The target was a bacterial nitroreductase family deazaflavin-dependent oxidoreductase.

Target sequence: MRMTNQTIHQHTGDDFCYLTTTGRVTGRPHEIEIWFALHENMLYMLSGGREKSDWVKNLQKNPQVRVRFGGETLQGHARIVTDEGEDALARRIVVAKYQPRGTDDLTEWGRTSLAVAVDMAG

Starting nanobody binder, numbered sequentially: QVQLQESGGGLVQPGGSLRLSCSASGSSFYDLKIGWYRQALGKQRELVANILASGSTKYIDSVKGRFTISRDNAKNMVYLQMNSLKPEDTAVYFCNARDLNSPTYTDEDGYWGQGTQVTVSS

Co-folded model of the target and the binder:
Amino acid sequence: MRMTNQTIHQHTGDDFCYLTTTGRVTGRPHEIEIWFALHENMLYMLSGGREKSDWVKNLQKNPQVRVRFGGETLQGHARIVTDEGEDALARRIVVAKYQPRGTDDLTEWGRTSLAVAVDMAG
Amino acid sequence: QVQLQESGGGLVQPGGSLRLSCSASGSSFYDLKIGWYRQALGKQRELVANILASGSTKYIDSVKGRFTISRDNAKNMVYLQMNSLKPEDTAVYFCNARDLNSPTYTDEDGYWGQGTQVTVSS
């Protein structure tokens, strides 16, 4: 839907989005507050807990996720980024968005985290 | 909501050892970067060491080779092994946690424990 592109781009500057995955054991919704960066219709996030984080384990079992921006909730398809070029892009745009917003050095976090993509076109 | 509780402080002679423990409850432990800070009487609180979920560690120069930070993810525990203690290590030691999905802008924005006193006295 053309409306999805317009809606997502209104939120590119937001500090947080809220990602809902399905609990892999319970089947219940699991919502987290998370940093993100948008590139076209792809939402990129970094997991400092990598594959051990519950939200990553959940999306690996059920990649259908919801993302909430302010009062709007959109459906998406989540995946771990495996392509080297896409991985480099994801890390670069997330760090670039947040590094100037604070005083912490995000270099190590950006290097060691796991990149996750959510396809919002869908 | 993350809650942190320190233990293991006490009085020790120079050259002695102590092991500090920090328990974390609430949010997923794999989503946390955990660090130890210390505050000597009349001084500002300073970083001592931190550890990412990946196992990556960072130490200030004055404790390198003497202190070791480690984590037990199954027990939601982080430890600071302090060897070769010196009088200048005397301080209140605080556990700090930061969210690895949305790292805070400063250390003060993270979650803090109540602190545990370490006194190194001849």

All structures and binding effects described here came from computational prediction, not laboratory measurement.

## Design 1

Tyr30Ser and Pro103Ala were introduced together into the binder. Tyr30 in CDR1 had rested against target Lys52, and Pro103 in CDR3 against target Trp35 and Trp109. Swapped into the parent sequence, the pair was predicted to impair binding greatly. No reliable complex emerged. Both mutations removed rings that covered target side chains, but their effects could not be separated.

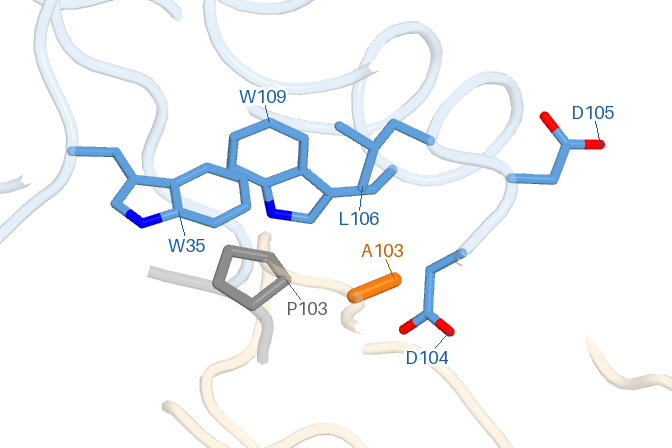
Pro103Ala overlaid on the parent pose near target Trp35 and Trp109, with the old side chain gray, the new one orange and target residues blue. In every panel, a dashed line is a polar contact in that particular model; only those that persist from model to model count as bonds in the text.

## Design 2

Leu52His altered a CDR2 residue that grazed target Glu108 and Thr112, and Ser102Arg a CDR3 residue lying against target Phe16, Ile34 and Trp35. Relative to the parent sequence, they made the predicted interaction stronger, and both were carried forward. His52 hydrogen-bonded to the backbone of target Gly48. Arg102 packed against target Phe16, Glu33 and Trp35 and formed a salt bridge with Glu33. Either new polar contact may have helped.

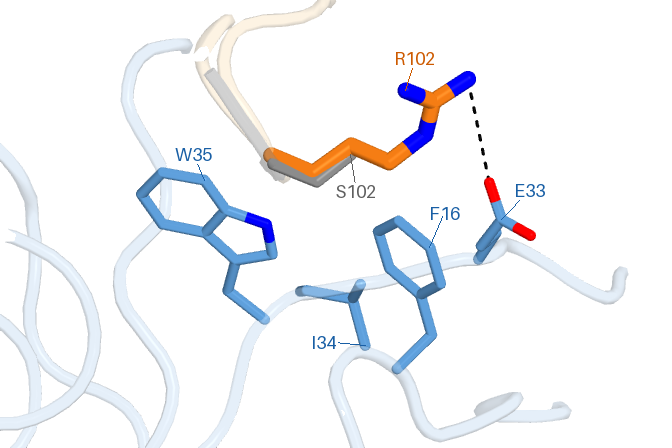
Ser102Arg beside target Phe16, Glu33, Ile34 and Trp35.

## Design 3

Tyr30Arg replaced the binder ring that lay against target Lys52. Predicted affinity turned out far lower, and the binder could not be placed with confidence. A positive charge probably suited the neighboring lysine poorly, and the loss of aromatic packing may also have mattered, as it may have with serine.

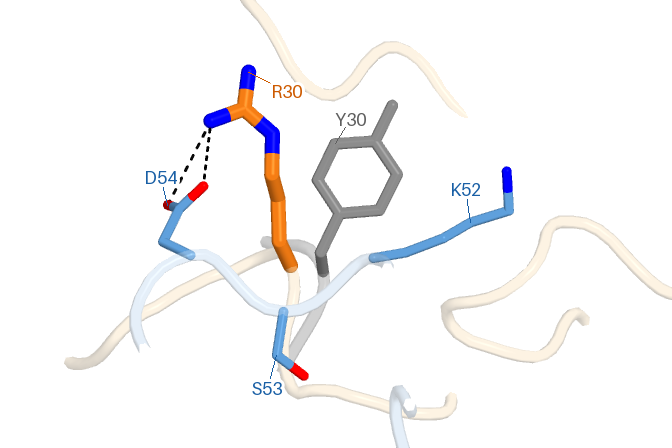
Tyr30Arg near target Lys52, Ser53 and Asp54.

## Design 4

Asp31Asn and Tyr105Asp were combined. In CDR1, Asp31 had hydrogen-bonded to target Ser53. In CDR3, Tyr105 had hydrogen-bonded to target Asp15, packed against target Trp35, Arg101 and Gly102, and paired its backbone with target Thr103 and Asp104. The mutations appeared to hurt predicted binding severely, leaving no dependable pose. Aspartate at 105 would sacrifice packing and might repel target Asp15, although neutralizing Asp31 could also have been responsible.

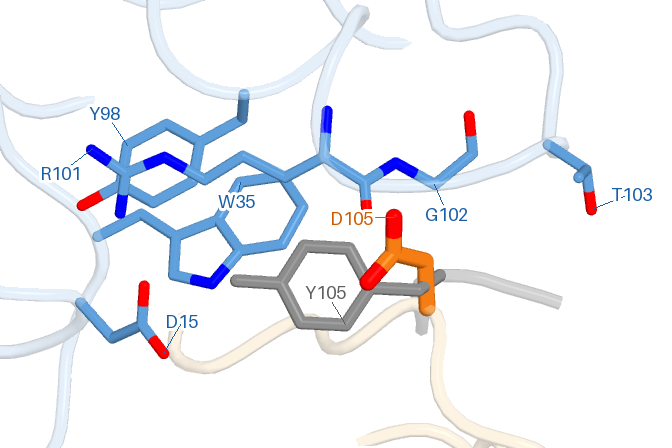
Tyr105Asp overlaid on the parent pose among target Asp15, Trp35, Arg101, Gly102 and Thr103.

## Design 5

Asn101Tyr changed a CDR3 residue that contacted target Ile34 and Trp55, hydrogen-bonded to Trp55 and paired its backbone with target Trp35. The binder bearing it was predicted to engage the target far less tightly than the parent sequence. Its position on the target was uncertain. The bulky ring probably could not reproduce the fit and hydrogen bonding of the small amide.

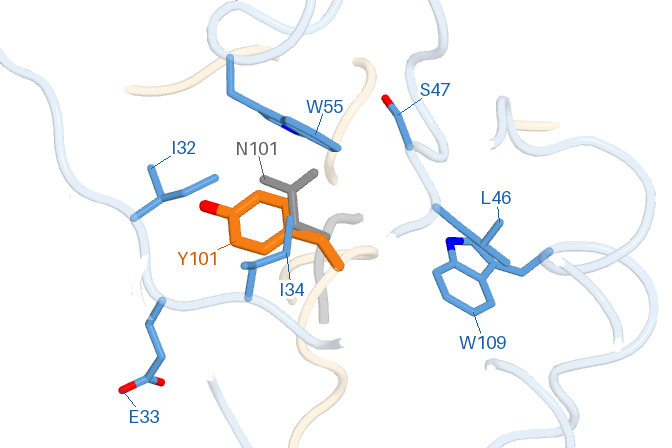
Asn101Tyr near target Ile34, Leu46, Ser47 and Trp55.

## Design 6

Asp31Gly removed the binder side chain at the hydrogen bond to target Ser53, while Arg102His replaced the salt-bridge partner of target Glu33. In the parent background, the pair drastically impaired modelled binding. No credible pose was found. Glycine has no side chain to bond with, and histidine is shorter than arginine and mostly neutral, so either could have cost a polar anchor.

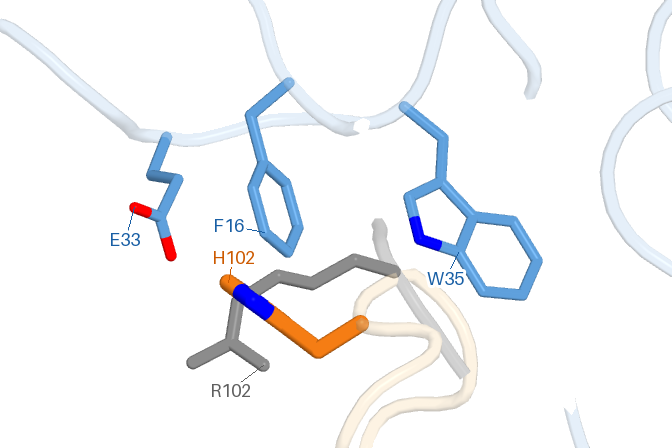
Arg102His beside target Phe16, Glu33 and Trp35.

## Design 7

Asn101Ser shortened the binder residue that touched target Ile34 and hydrogen-bonded to target Trp55. Compared with the parent sequence, it made the predicted interaction much weaker, without a well-defined complex. Since a smaller and a larger polar residue both fared badly, the site appeared to require the particular reach and geometry of asparagine.

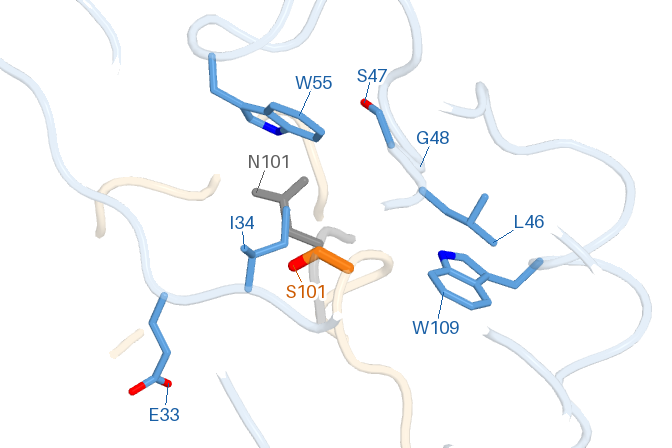
Asn101Ser near target Ile34, Ser47 and Trp55.

## Design 8

Asp31Trp put a large aromatic residue where the binder had hydrogen-bonded to target Ser53. Computed affinity fell sharply, and no trustworthy arrangement was obtained. This isolated mutation suggested that the compact carboxylate mattered, consistent with the designs containing asparagine or glycine here, although tryptophan may also have crowded the site.

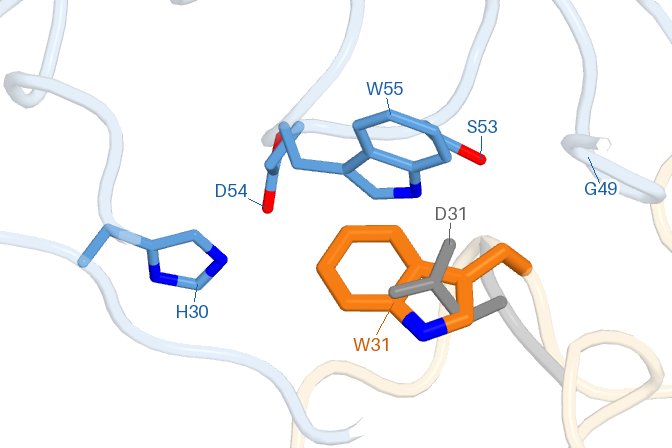
Asp31Trp overlaid on the parent pose near target Gly49, Ser53, Asp54 and Trp55.

## Design 9

Leu100Glu changed a CDR3 residue that lay against target Gly48 and hydrogen-bonded through its backbone to target Gly48 and Trp109. The mutation seemed to help predicted binding and was retained. Glu100 gave up the Gly48 contacts but kept the bond to Trp109 and now packed against it. Binder His52 gained packing with target Glu108 and Trp109, and binder Ala53 with target Gly48, while binder Ser28 lost a hydrogen bond to target Asp54. With no new salt bridge, the benefit may have come from closer seating of CDR2.

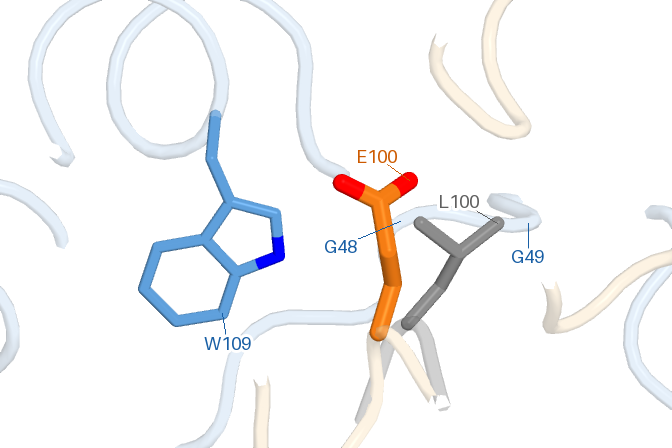
Leu100Glu beside target Gly48, Gly49 and Trp109.

## Design 10

Pro103Arg replaced the binder proline that contacted target Trp35 and Trp109. The resulting binder was expected to engage the target much less tightly than the parent sequence. Arg103 packed against Trp35 alone, and binder Ser54 lost its backbone hydrogen bond with target Gly48. The compact, rigid proline probably both fitted the two tryptophans and shaped the loop, roles that alanine would also fill poorly.

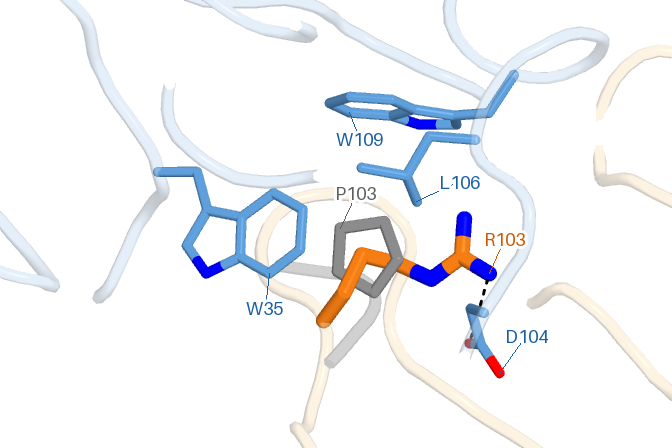
Pro103Arg near target Trp35, Asp104, Leu106 and Trp109.

## Design 11

Arg102Leu and Thr104Phe were made together in CDR3. Arg102 had contacted target Phe16 and Trp35 and bridged to target Glu33, whereas Thr104 had only brushed target Trp35. Placed in the parent sequence, they were predicted to impair binding heavily. Phe104 packed against target Trp35, Asp104, Leu106 and Trp109, but Leu102 scarcely reached target Glu33. Binder Ala53 and Ser54 lost their contacts with target Gly48, and binder Asn101 its backbone bond with target Trp35. The added packing apparently could not offset these losses, which could have arisen from either mutation.

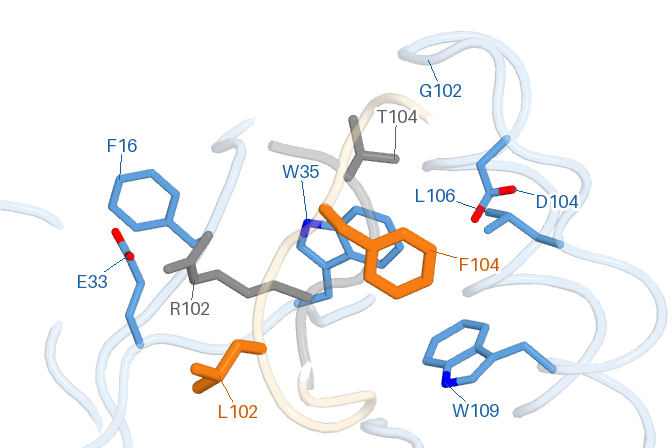
Thr104Phe and Arg102Leu among target Phe16, Glu33, Trp35, Asp104, Leu106 and Trp109.

## Design 12

Ser28Asn altered a CDR1 residue in marginal contact with target Asp54. Relative to the parent sequence, it made the modelled interaction neither appreciably stronger nor weaker, and it was not adopted. Asn28 was equally peripheral, which probably explained the tolerance.

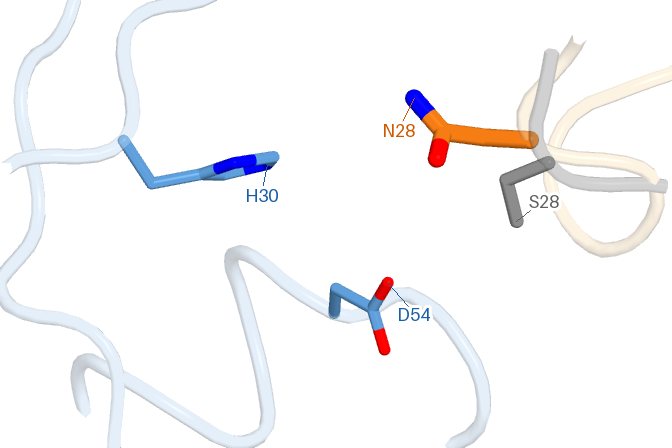
Ser28Asn near target His30 and Asp54.

## Design 13

Ser56Asn changed a CDR2 residue that packed against target Glu108 and hydrogen-bonded to it. Predicted affinity turned out lower. Asn56 merely skimmed target Thr112. Binder Glu100 gained a backbone bond with target Gly48, but binder His52 lost its packing with target Glu108 and Trp109, as did binder Ala53 with Gly48. The short hydroxyl of serine probably helped hold CDR2 against the target helix.

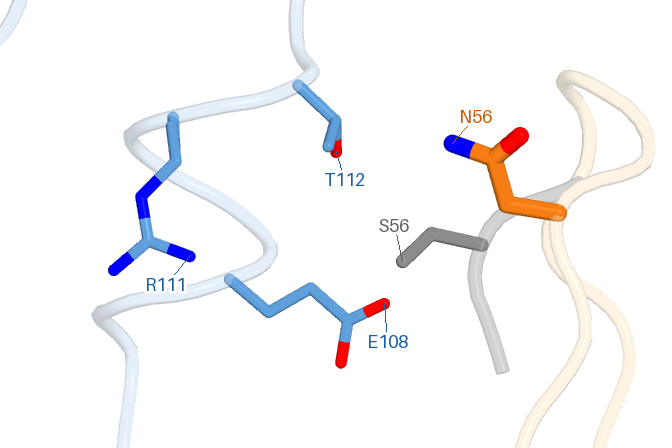
Ser56Asn near target Glu108, Arg111 and Thr112.

## Design 14

Thr104Gly removed a CDR3 side chain that made only faint contact with target Trp35. The mutation appeared to help computed binding and entered the parent sequence. Gly104 lay only loosely against target Trp35 and Asp104, so the contacts did not explain the gain. Glycine may have allowed a more relaxed turn between binder Pro103 and Tyr105.

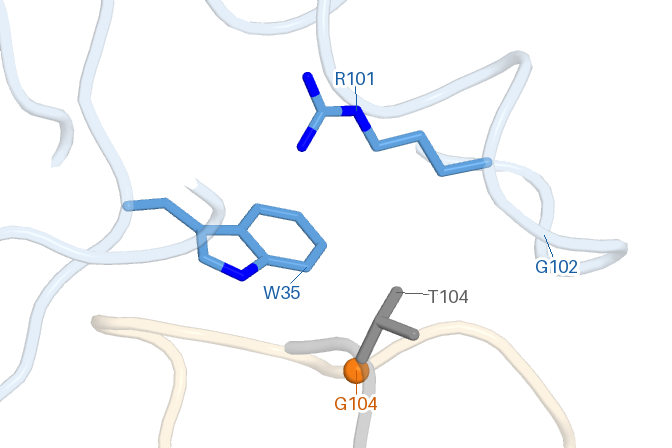
Thr104Gly near target Trp35, Arg101 and Gly102.

## Design 15

Tyr105Arg and Asp107Glu were combined in CDR3. Tyr105 had hydrogen-bonded to target Asp15, packed against target Trp35, Tyr98, Arg101 and Gly102, and paired its backbone with target Thr103 and Asp104. Binder Asp107 had grazed target Asp104. The binder bearing both was predicted to engage about as tightly as the parent sequence, which was left unchanged. Arg105 preserved the backbone pairing, formed a salt bridge with target Asp15 and hydrogen-bonded to the backbone of target Arg101. These gains may have been balanced by repulsion from Arg101 and lost packing with target Trp35 and Tyr98. Glu107 remained peripheral.

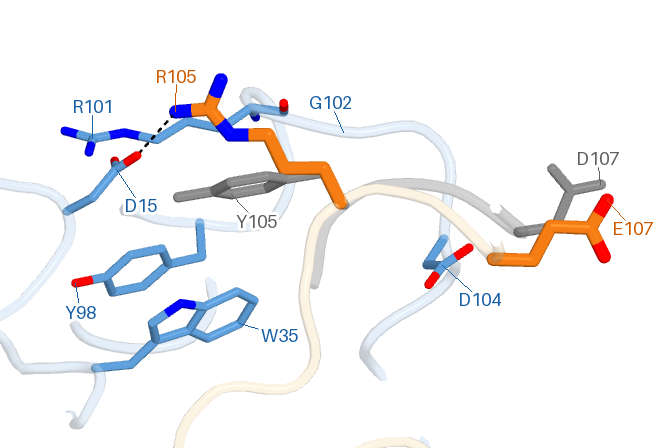
Tyr105Arg and Asp107Glu among target Asp15, Trp35, Tyr98, Arg101 and Asp104.

## Design 16

Asn101Leu changed the binder residue bonded to target Trp35 and Trp55, and Gly104Asp the one loosely adjoining target Trp35 and Asp104. Swapped into the parent sequence, they greatly impaired predicted binding. The binding mode could not be resolved. Leucine resembles asparagine in size but has no side-chain hydrogen bonding, while the new aspartate might have repelled target Asp104. Neither effect was isolated.

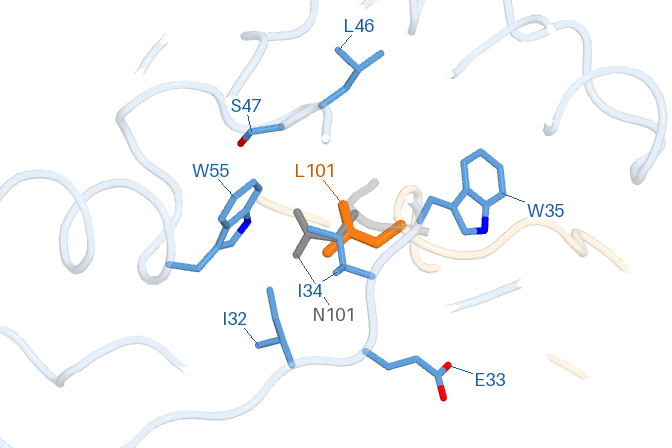
Asn101Leu near target Ile34, Trp35 and Trp55.

## Final design and target preferences

Design 14 was the best overall, carrying Leu52His, Leu100Glu, Ser102Arg and Thr104Gly. It had a confidently modelled interface and was predicted to bind far better than the starting nanobody.

Final sequence: QVQLQESGGGLVQPGGSLRLSCSASGSSFYDLKIGWYRQALGKQRELVANIHASGSTKYIDSVKGRFTISRDNAKNMVYLQMNSLKPEDTAVYFCNARDENRPGYTDEDGYWGQGTQVTVSS

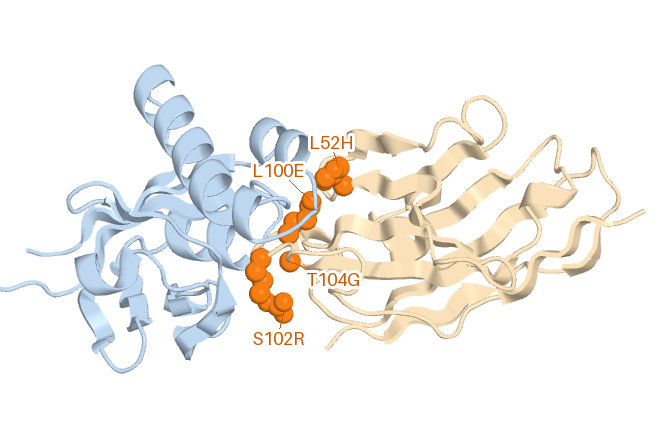
The final complex, with the target pale blue, the binder pale orange and side chains differing from the start as orange spheres.

The predictions favored an interface centered on CDR3, with asparagine at 101 against target Ile34 and Trp55, arginine at 102 bridging to target Glu33, and proline at 103 against target Trp35 and Trp109. Glutamate was preferred to leucine at binder position 100, and glycine to threonine at 104. Position 105 suited a long hydrogen-bond donor facing target Asp15, either tyrosine or, apparently, arginine. Binder Arg98 formed a further salt bridge with target Asp104, although it was never varied.

Support came from an aromatic ring at binder position 30 against target Lys52, aspartate at 31 bonded to target Ser53, and His52 and the small hydroxyl of Ser56 beside target Glu108. The predictions argued against replacing binder Tyr30, Asp31, Asn101 or Pro103, or enlarging Ser56. Less certainly, because these mutations occurred only in pairs, they also disfavored losing the positive charge at 102, adding bulk at 104, or placing acidic residues at 104 or 105.